User: The target is a THUMP domain-containing protein from Nitrospirota.

Target sequence: METMLDSWNILATAKERDQRHLVRLLKRFGDFRWTRFLGVLIGRVEDHEAFFAQLQRHEEDEPGFLHPLAKLVPIEQTFAFTVDTFPVRLKEAVLGYAERIDSGSFYVRIERRGGAGEIHSQQLEQELDRTVCDALRARGETPSVDFKNPDLIVAVETIGEECGIGVLPRALRMRYPFVRVP

Starting minibinder: MSEVYNLLFDEDGTPTDEQLRYLKLIIAAYKKDNPEYGRDAFGKISLEEVPKYYAQVKAEENQ

Predicted structure:
């Protein structure tokens, strides 16, 4: 039987005192489990938008329903890495999203878990933003980096030696405030 | 994995006041070792690291 780590498409985080409450809540909607990191869950749902809409409807019907939840990140792909391979593997994957940015605004956000500080996430974020801009400008596009209210956030979430990547369009973030990066 | 969670939570899943106090102290200790994580230190602590920080916090209280 394969583990959930090989097929996850949601990362969720809990508030400090609500960790077990969050996993009980989310298991009503999909296949969710703890990771080895405090307050961090992964799971699989059949459809991201339907899942977010269900959560939003529950919160509207019963304010406080989502109290245990700190954030949700939809994940489109995962890959395994080592500290040495991560920058190259991540650059390749992030460049795959260039066509979804085109001439819009964006930035790359890395949430790193594990690896004892061996990867400089802020520096890598800046390098990836530049790499994506250079690739798009070479194609005649006019992208921009915007950290406040971009058209798209490329969210990168690691769990030890696994990396998940998803995208957070402005419309999704505005409709579902719990879908976010810090 | 479940054994580490028993340090931080009752079997019912809610931390006692004492368990929550220790969790906050563990987070603070982790943040000192890993200042690059800043405010988000909670989600960066692995279950394997919890016993180390728990012991560290207990030792500091007994000084």
């Amino acid at each position: 039987m394969e583990t959930m780590l090989d097929s996850w498409n949601i990362l969720a985080t809990a508030k400090e005192r609500d960790q077990r409450h969050l996993v009980r809540l989310l298991k009503r909607f999909g296949d969710f489990r703890w990771t080895r990191f405090l307050g961090v869950l992964i799971g699989r749902v059949e459809d991201h938008e339907a899942f977010f809409a269900q959560l939003q409807r529950h919160e509207e019907d019963e304010p406080g329903f989502l109290h245990p939840l700190a954030k949700l990140v939809p994940i489109e792909q995962t890959f395994a890495f080592t500290v040495d391979t991560f920058p190259v593997r991540l650059k390749e994957a992030v460049l795959g999203y260039a066509e979804r940015i085109d001439s819009g605004s964006f930035y790359v956000r890395i949430e790193r878990r594990g690896g004892a500080g061996e990867i400089h996430s802020q520096q890598l974020e800046q390098e990836l933003d530049r790499t994506v801009c250079d690739a798009l400008r070479a194609r005649g596009e006019t992208p921009s980096v915007d950290f406040k209210n971009p058209d798209l956030i490329v969210a990168v979430e690691t769990i030890g030696e696994e990396c998940g990547i998803g995208v957070l369009p402005r419309a999704l973030r505005m409709r579902y405030p719990f879908v976010r990066v810090p | 994995m479940s054994e580490v969670y028993n340090l931080l939570f009752d079997e019912d899943g809610t931390p006692t006041d004492e368990q929550l106090r220790y969790l906050k102290l563990i987070i603070a200790a982790y943040k000192k070792d890993n200042p690059e994580y800043g405010r988000d230190a909670f989600g960066k602590i692995s279950l394997e690291e919890v016993p180390k920080y728990y012991a560290q916090v207990k030792a500091e209280e007994n000084q």

Expert: All structures and outcomes here are model predictions, untested by experiment.

User: The first step is D12W/E48Y. The binder's loop residue Asp12 makes a backbone hydrogen bond to target Arg24, and its third-helix Glu48 grazes target Arg36. Is this variant predicted to bind more strongly?

Expert: No, more weakly, so the starting design remains the baseline. Tyr48 packs against Arg36, but Trp12 loses the hydrogen bond, and binder Tyr5 leaves target Trp34 and Leu38. Those losses may outweigh the gain.

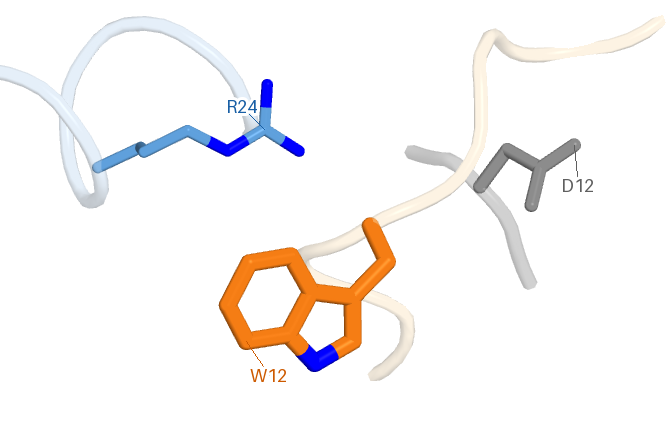
D12W beside target Arg24, with the old side chain gray, the new orange and target residues blue. Each close-up shows one of several predicted models, with close polar atoms joined by dashes; only those that persist from model to model count as bonds in the text.

User: How does D12Q/D40F fare? Binder Asp40, in a loop, sits near the like-charged target Glu111.

Expert: Worse in the model, and it is dropped. Phe40 meets target Pro182, but the same position-12 bond and Tyr5 contacts disappear. Both steps replace Asp12, which may help shape its loop, though neither isolates it.

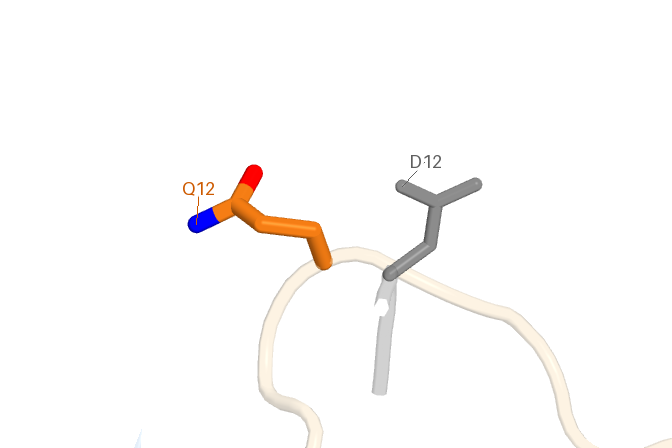
D12Q, with the old binder laid onto the new pose and no target residue close enough to draw.

User: Binder loop residues Tyr37 and Gly43 skim the target, near Arg112 and Arg113 respectively. Does Y37I/G43S make the binder less effective?

Expert: No, it is predicted to be more effective and becomes the baseline. Ile37 adds little contact, while Ser43 hydrogen-bonds to Arg113 through both backbone and hydroxyl, and binder Asp40 gains a salt bridge there. That polar network plausibly helps, though the changes share the credit.

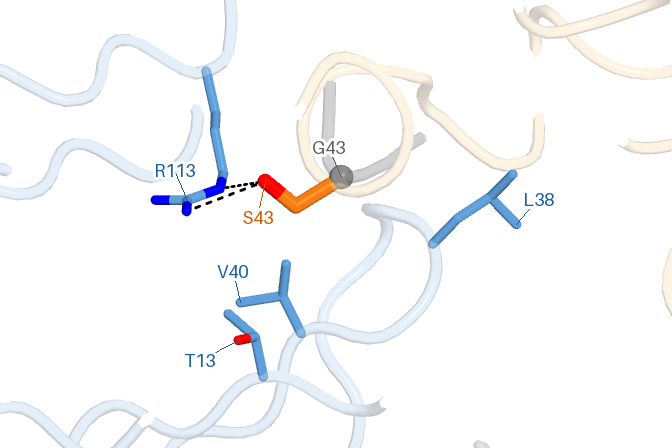
G43S among target Thr13, Leu38, Val40 and Arg113.

User: Binder Phe42, beside that serine, rests on target Glu16, Gln19, Leu38 and Gly39. Is F42S/S43A deleterious?

Expert: Yes, severely in the prediction, so it is discarded. Ser42 hardly reaches the target, and Ala43 keeps only the backbone bond. Losing both a broad aromatic surface and a hydroxyl probably loosens this loop.

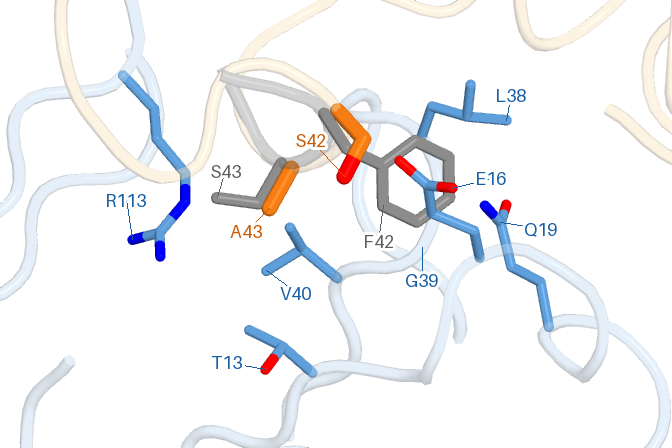
S43A and F42S with target Thr13, Glu16, Gln19, Leu38, Gly39, Val40 and Arg113.

User: Binder Ser46, just before the third helix, lies against target Phe37. Would S46P hold on more firmly?

Expert: Yes, more firmly as modelled, and it joins the baseline. Pro46 also packs on Phe37, although binder Asp40 loses its salt bridge. Proline's nonpolar ring likely suits the aromatic neighbor and may steady the backbone.

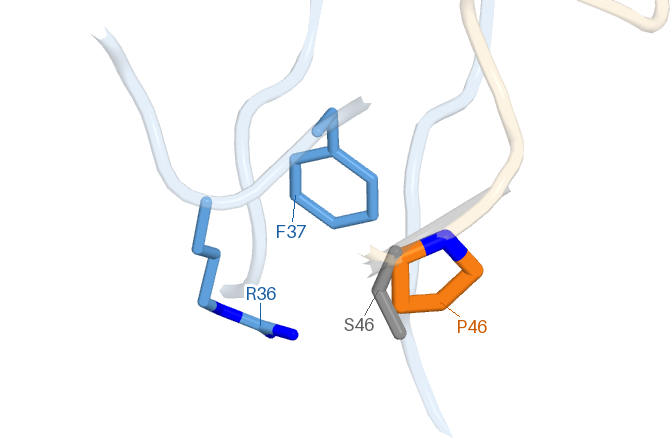
S46P next to target Arg36 and Phe37.

User: Asn62, at the binder's tail, has no lasting target contact. Is N62Q predicted to bind more strongly?

Expert: No, it appears comparable, and Asn62 stays. Gln62 is equally uninvolved, which probably explains the tie.

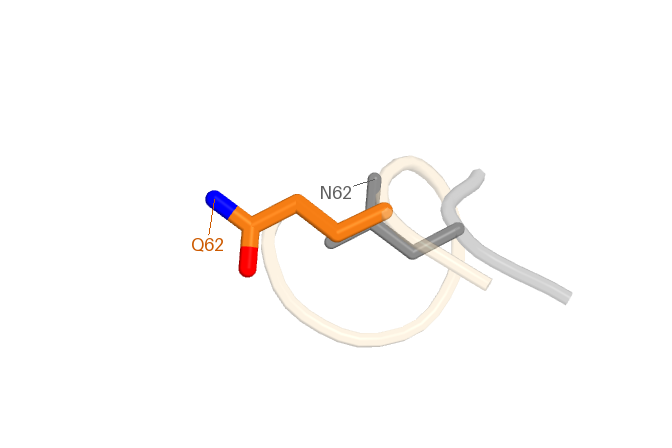
N62Q, with no target residue near enough to show.

User: How does F42L/P46F fare, replacing the binder's rings against target Leu38 and Phe37?

Expert: Far worse in the model, so the baseline stands. No reliable bound arrangement emerges. Leucine may cover too little surface, or phenylalanine may lack proline's backbone restraint.

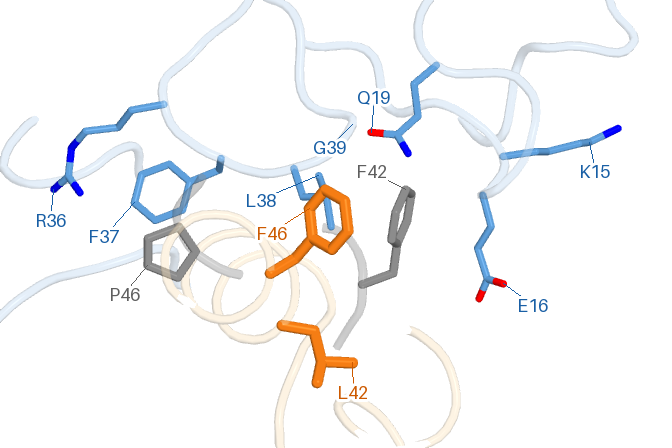
F42L/P46F laid onto the earlier pose, with target Lys15, Glu16, Gln19 and Arg36 through Gly39.

User: Binder Lys24, in the second helix, forms a salt bridge with target Glu16, while binder Asp40 lies by target Glu111 and Pro182. Does K24R/D40F make the binder less effective?

Expert: No, it is predicted to be more effective, and both changes carry forward. Arg24 keeps the bridge despite the nearby positive target Arg17, and Phe40 makes no stable contact. Binder Asn6 gains a hydrogen bond to target Arg20, while binder Ser43 loses its backbone bond. Removing the repulsion from Glu111 may help, but neither change is isolated.

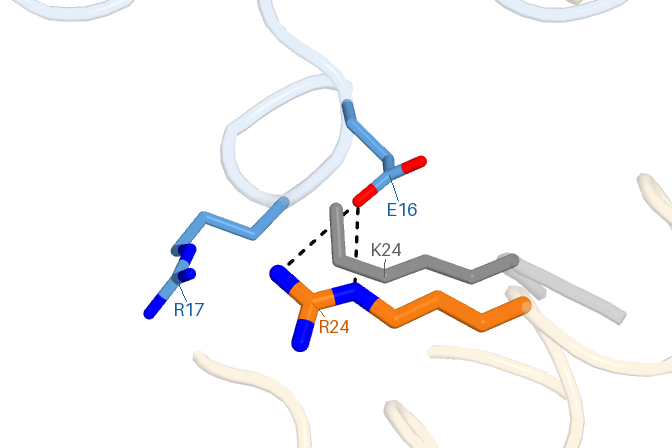
K24R facing target Glu16 and Arg17.

User: Is R24Y deleterious, given that binder arginine's bridge to target Glu16?

Expert: No, it is computed to be roughly neutral, and Arg24 stays. Tyr24 packs against Glu16 instead. That contact, plus relief from Arg17's repulsion, may offset the missing bridge.

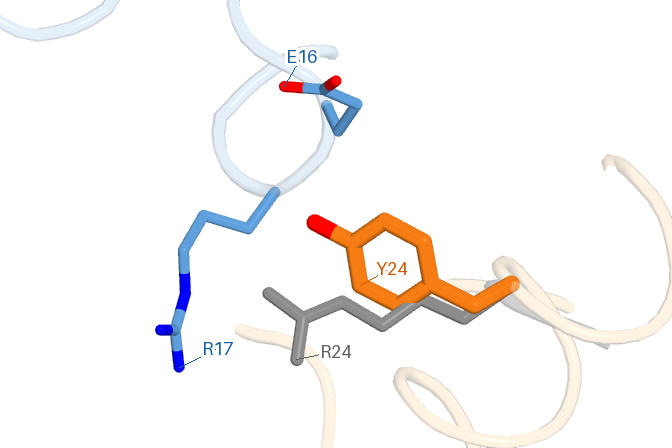
R24Y alongside target Glu16 and Arg17.

User: Binder loop residue Arg39 packs on target Arg109 and Gln122, hydrogen-bonds to Ile110's backbone and pairs with Glu125. Would R39Q hold on more firmly?

Expert: No, less firmly by prediction, so Arg39 remains. Gln39 keeps none of those contacts. Arginine's reach and charge seem worth the proximity to positive Arg109.

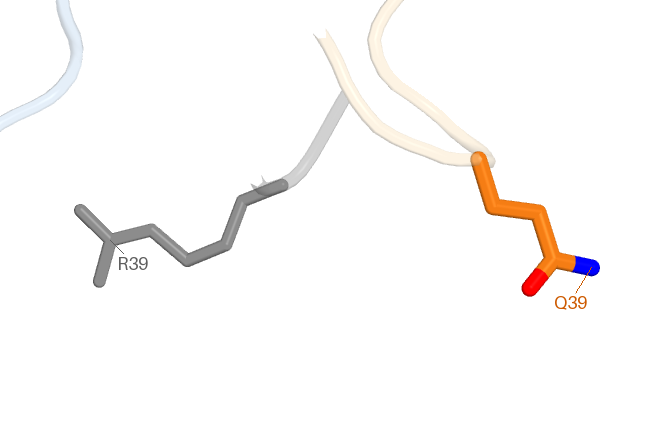
R39Q, with the old binder laid onto the new pose and no target residue within drawing range.

User: Binder Ser43 now only brushes target Phe37, Leu38, Val40 and Arg113. Is S43Y predicted to bind more strongly?

Expert: No, far more weakly, and it is rejected. Tyr43 packs on target Thr13, Gly39 and Val40 and hydrogen-bonds to Ala14's backbone, but binder Ile27 loses target Glu16 and binder Arg39 leaves target Arg109. The bulky ring probably displaces its neighbors.

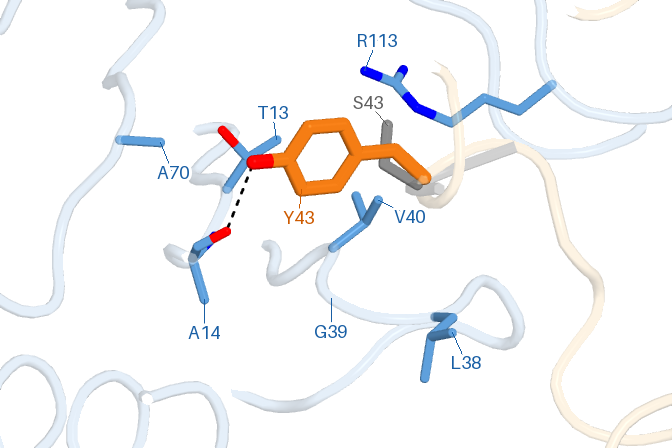
S43Y amid target Thr13, Ala14, Leu38, Gly39, Val40, Ala70 and Arg113.

User: Tyr5, in the binder's first helix, packs on target Gln19, Trp34 and Leu38 and hydrogen-bonds to Gly39's backbone. How does Y5A fare?

Expert: Worse in the model, so Tyr5 is kept. Ala5 merely grazes target Arg20. A methyl group presumably cannot replace the ring's packing or the hydroxyl's bond.

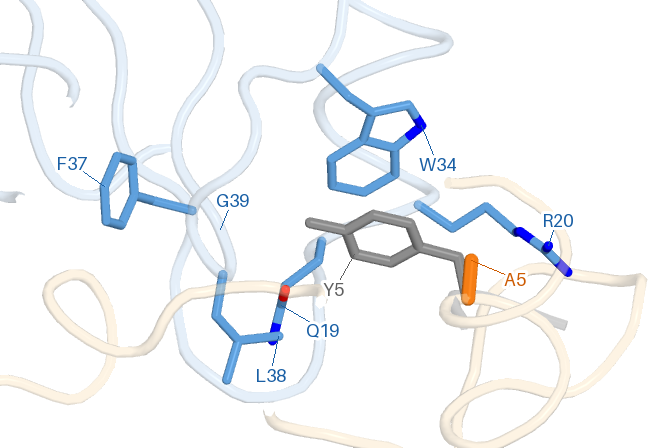
Y5A with target Gln19, Arg20, Trp34, Phe37, Leu38 and Gly39.

User: Binder Asp12's backbone now bonds to target His21 and Arg24, and binder loop residue Lys44 forms salt bridges with target Glu111 and Glu118. Does D12E/K44P make the binder less effective?

Expert: Yes, it is predicted to be much less effective and is set aside. The model cannot place it confidently. Proline removes the charge pairing and could distort the loop, though Glu12 may contribute.

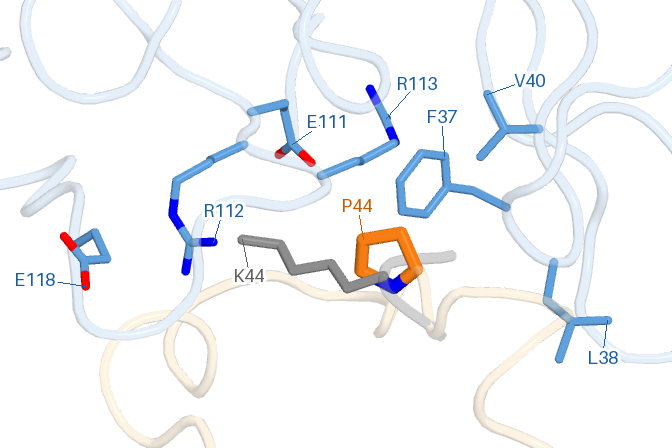
K44P near target Phe37, Leu38, Val40, Glu111, Arg112, Arg113 and Glu118.

User: Binder Asn6, in the first helix, hydrogen-bonds to target Arg20, and binder loop residue Gly13 skims target Arg17, Arg20, His21 and Arg24. Is N6Q/G13S deleterious?

Expert: Yes, strongly by prediction, leaving the baseline unchanged. Its placement is uncertain, so contacts offer no explanation. The loop may need glycine's flexibility, or the hydrogen bond asparagine's length.

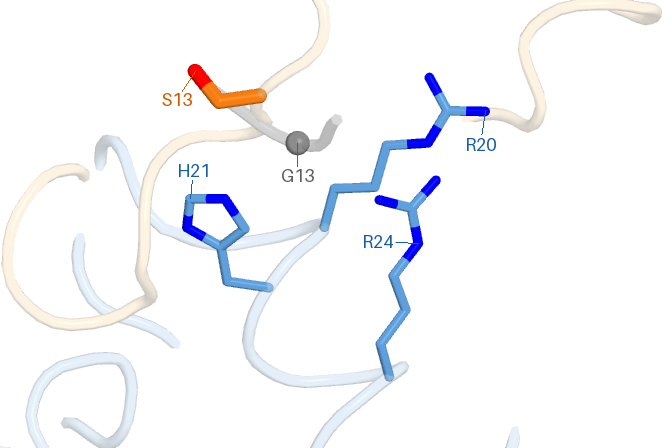
G13S laid onto the earlier pose, by target Arg20, His21 and Arg24.

User: Binder Ile45 and Leu47, leading into the third helix, pack on and make backbone-to-backbone hydrogen bonds with target Leu38 and Arg36, respectively. Would I45P/L47M hold on more firmly?

Expert: No, far less firmly as modelled, and it is not kept. No trustworthy complex emerges. Proline lacks an amide hydrogen and could break this strand-like pairing, though Met47's part is unknown.

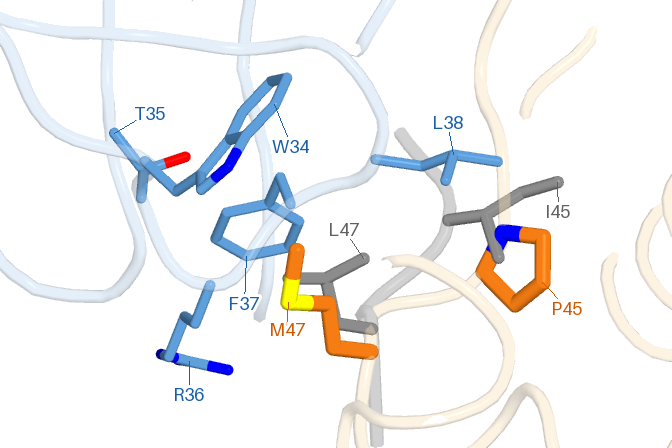
L47M and I45P laid onto the earlier pose, along target Trp34 through Leu38.

User: Which design is best overall, and what does this target want?

Expert: The best combines K24R/Y37I/D40F/G43S/S46P and is predicted to bind far better than the start: MSEVYNLLFDEDGTPTDEQLRYLRLIIAAYKKDNPEIGRFAFSKIPLEEVPKYYAQVKAEENQ

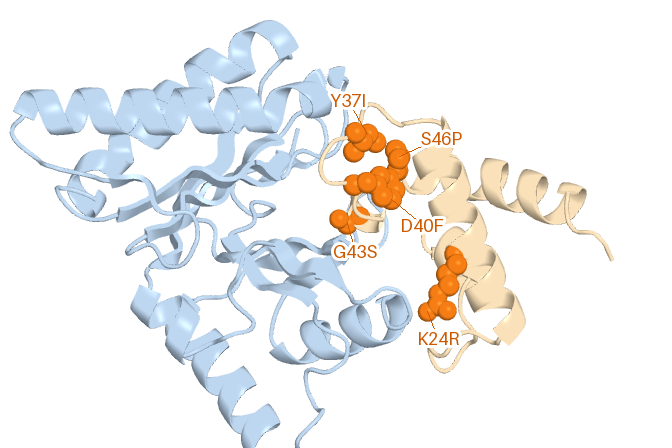
The final complex, with the target pale blue, the binder pale orange and changed side chains as orange spheres.

The predictions favor a binder that covers the target's Arg36–Leu38 loop with aromatic Tyr5 and Phe42, nonpolar Pro46, and backbone pairing from Ile45 and Leu47. Around that core, they favor positive binder side chains facing target acids: Arg39 at Glu125 and Lys44 at Glu111 and Glu118. Binder position 24 accepts arginine or tyrosine against target Glu16.

They also favor keeping the binder's Asn6 and Asp12–Gly13 loop by target Arg20, His21 and Arg24, though that evidence comes from paired changes. They disfavor bulk at binder position 43, shrinking Tyr5, neutralizing Arg39 and, less certainly, shrinking Phe42, an acid at 40 or proline at 44 or 45.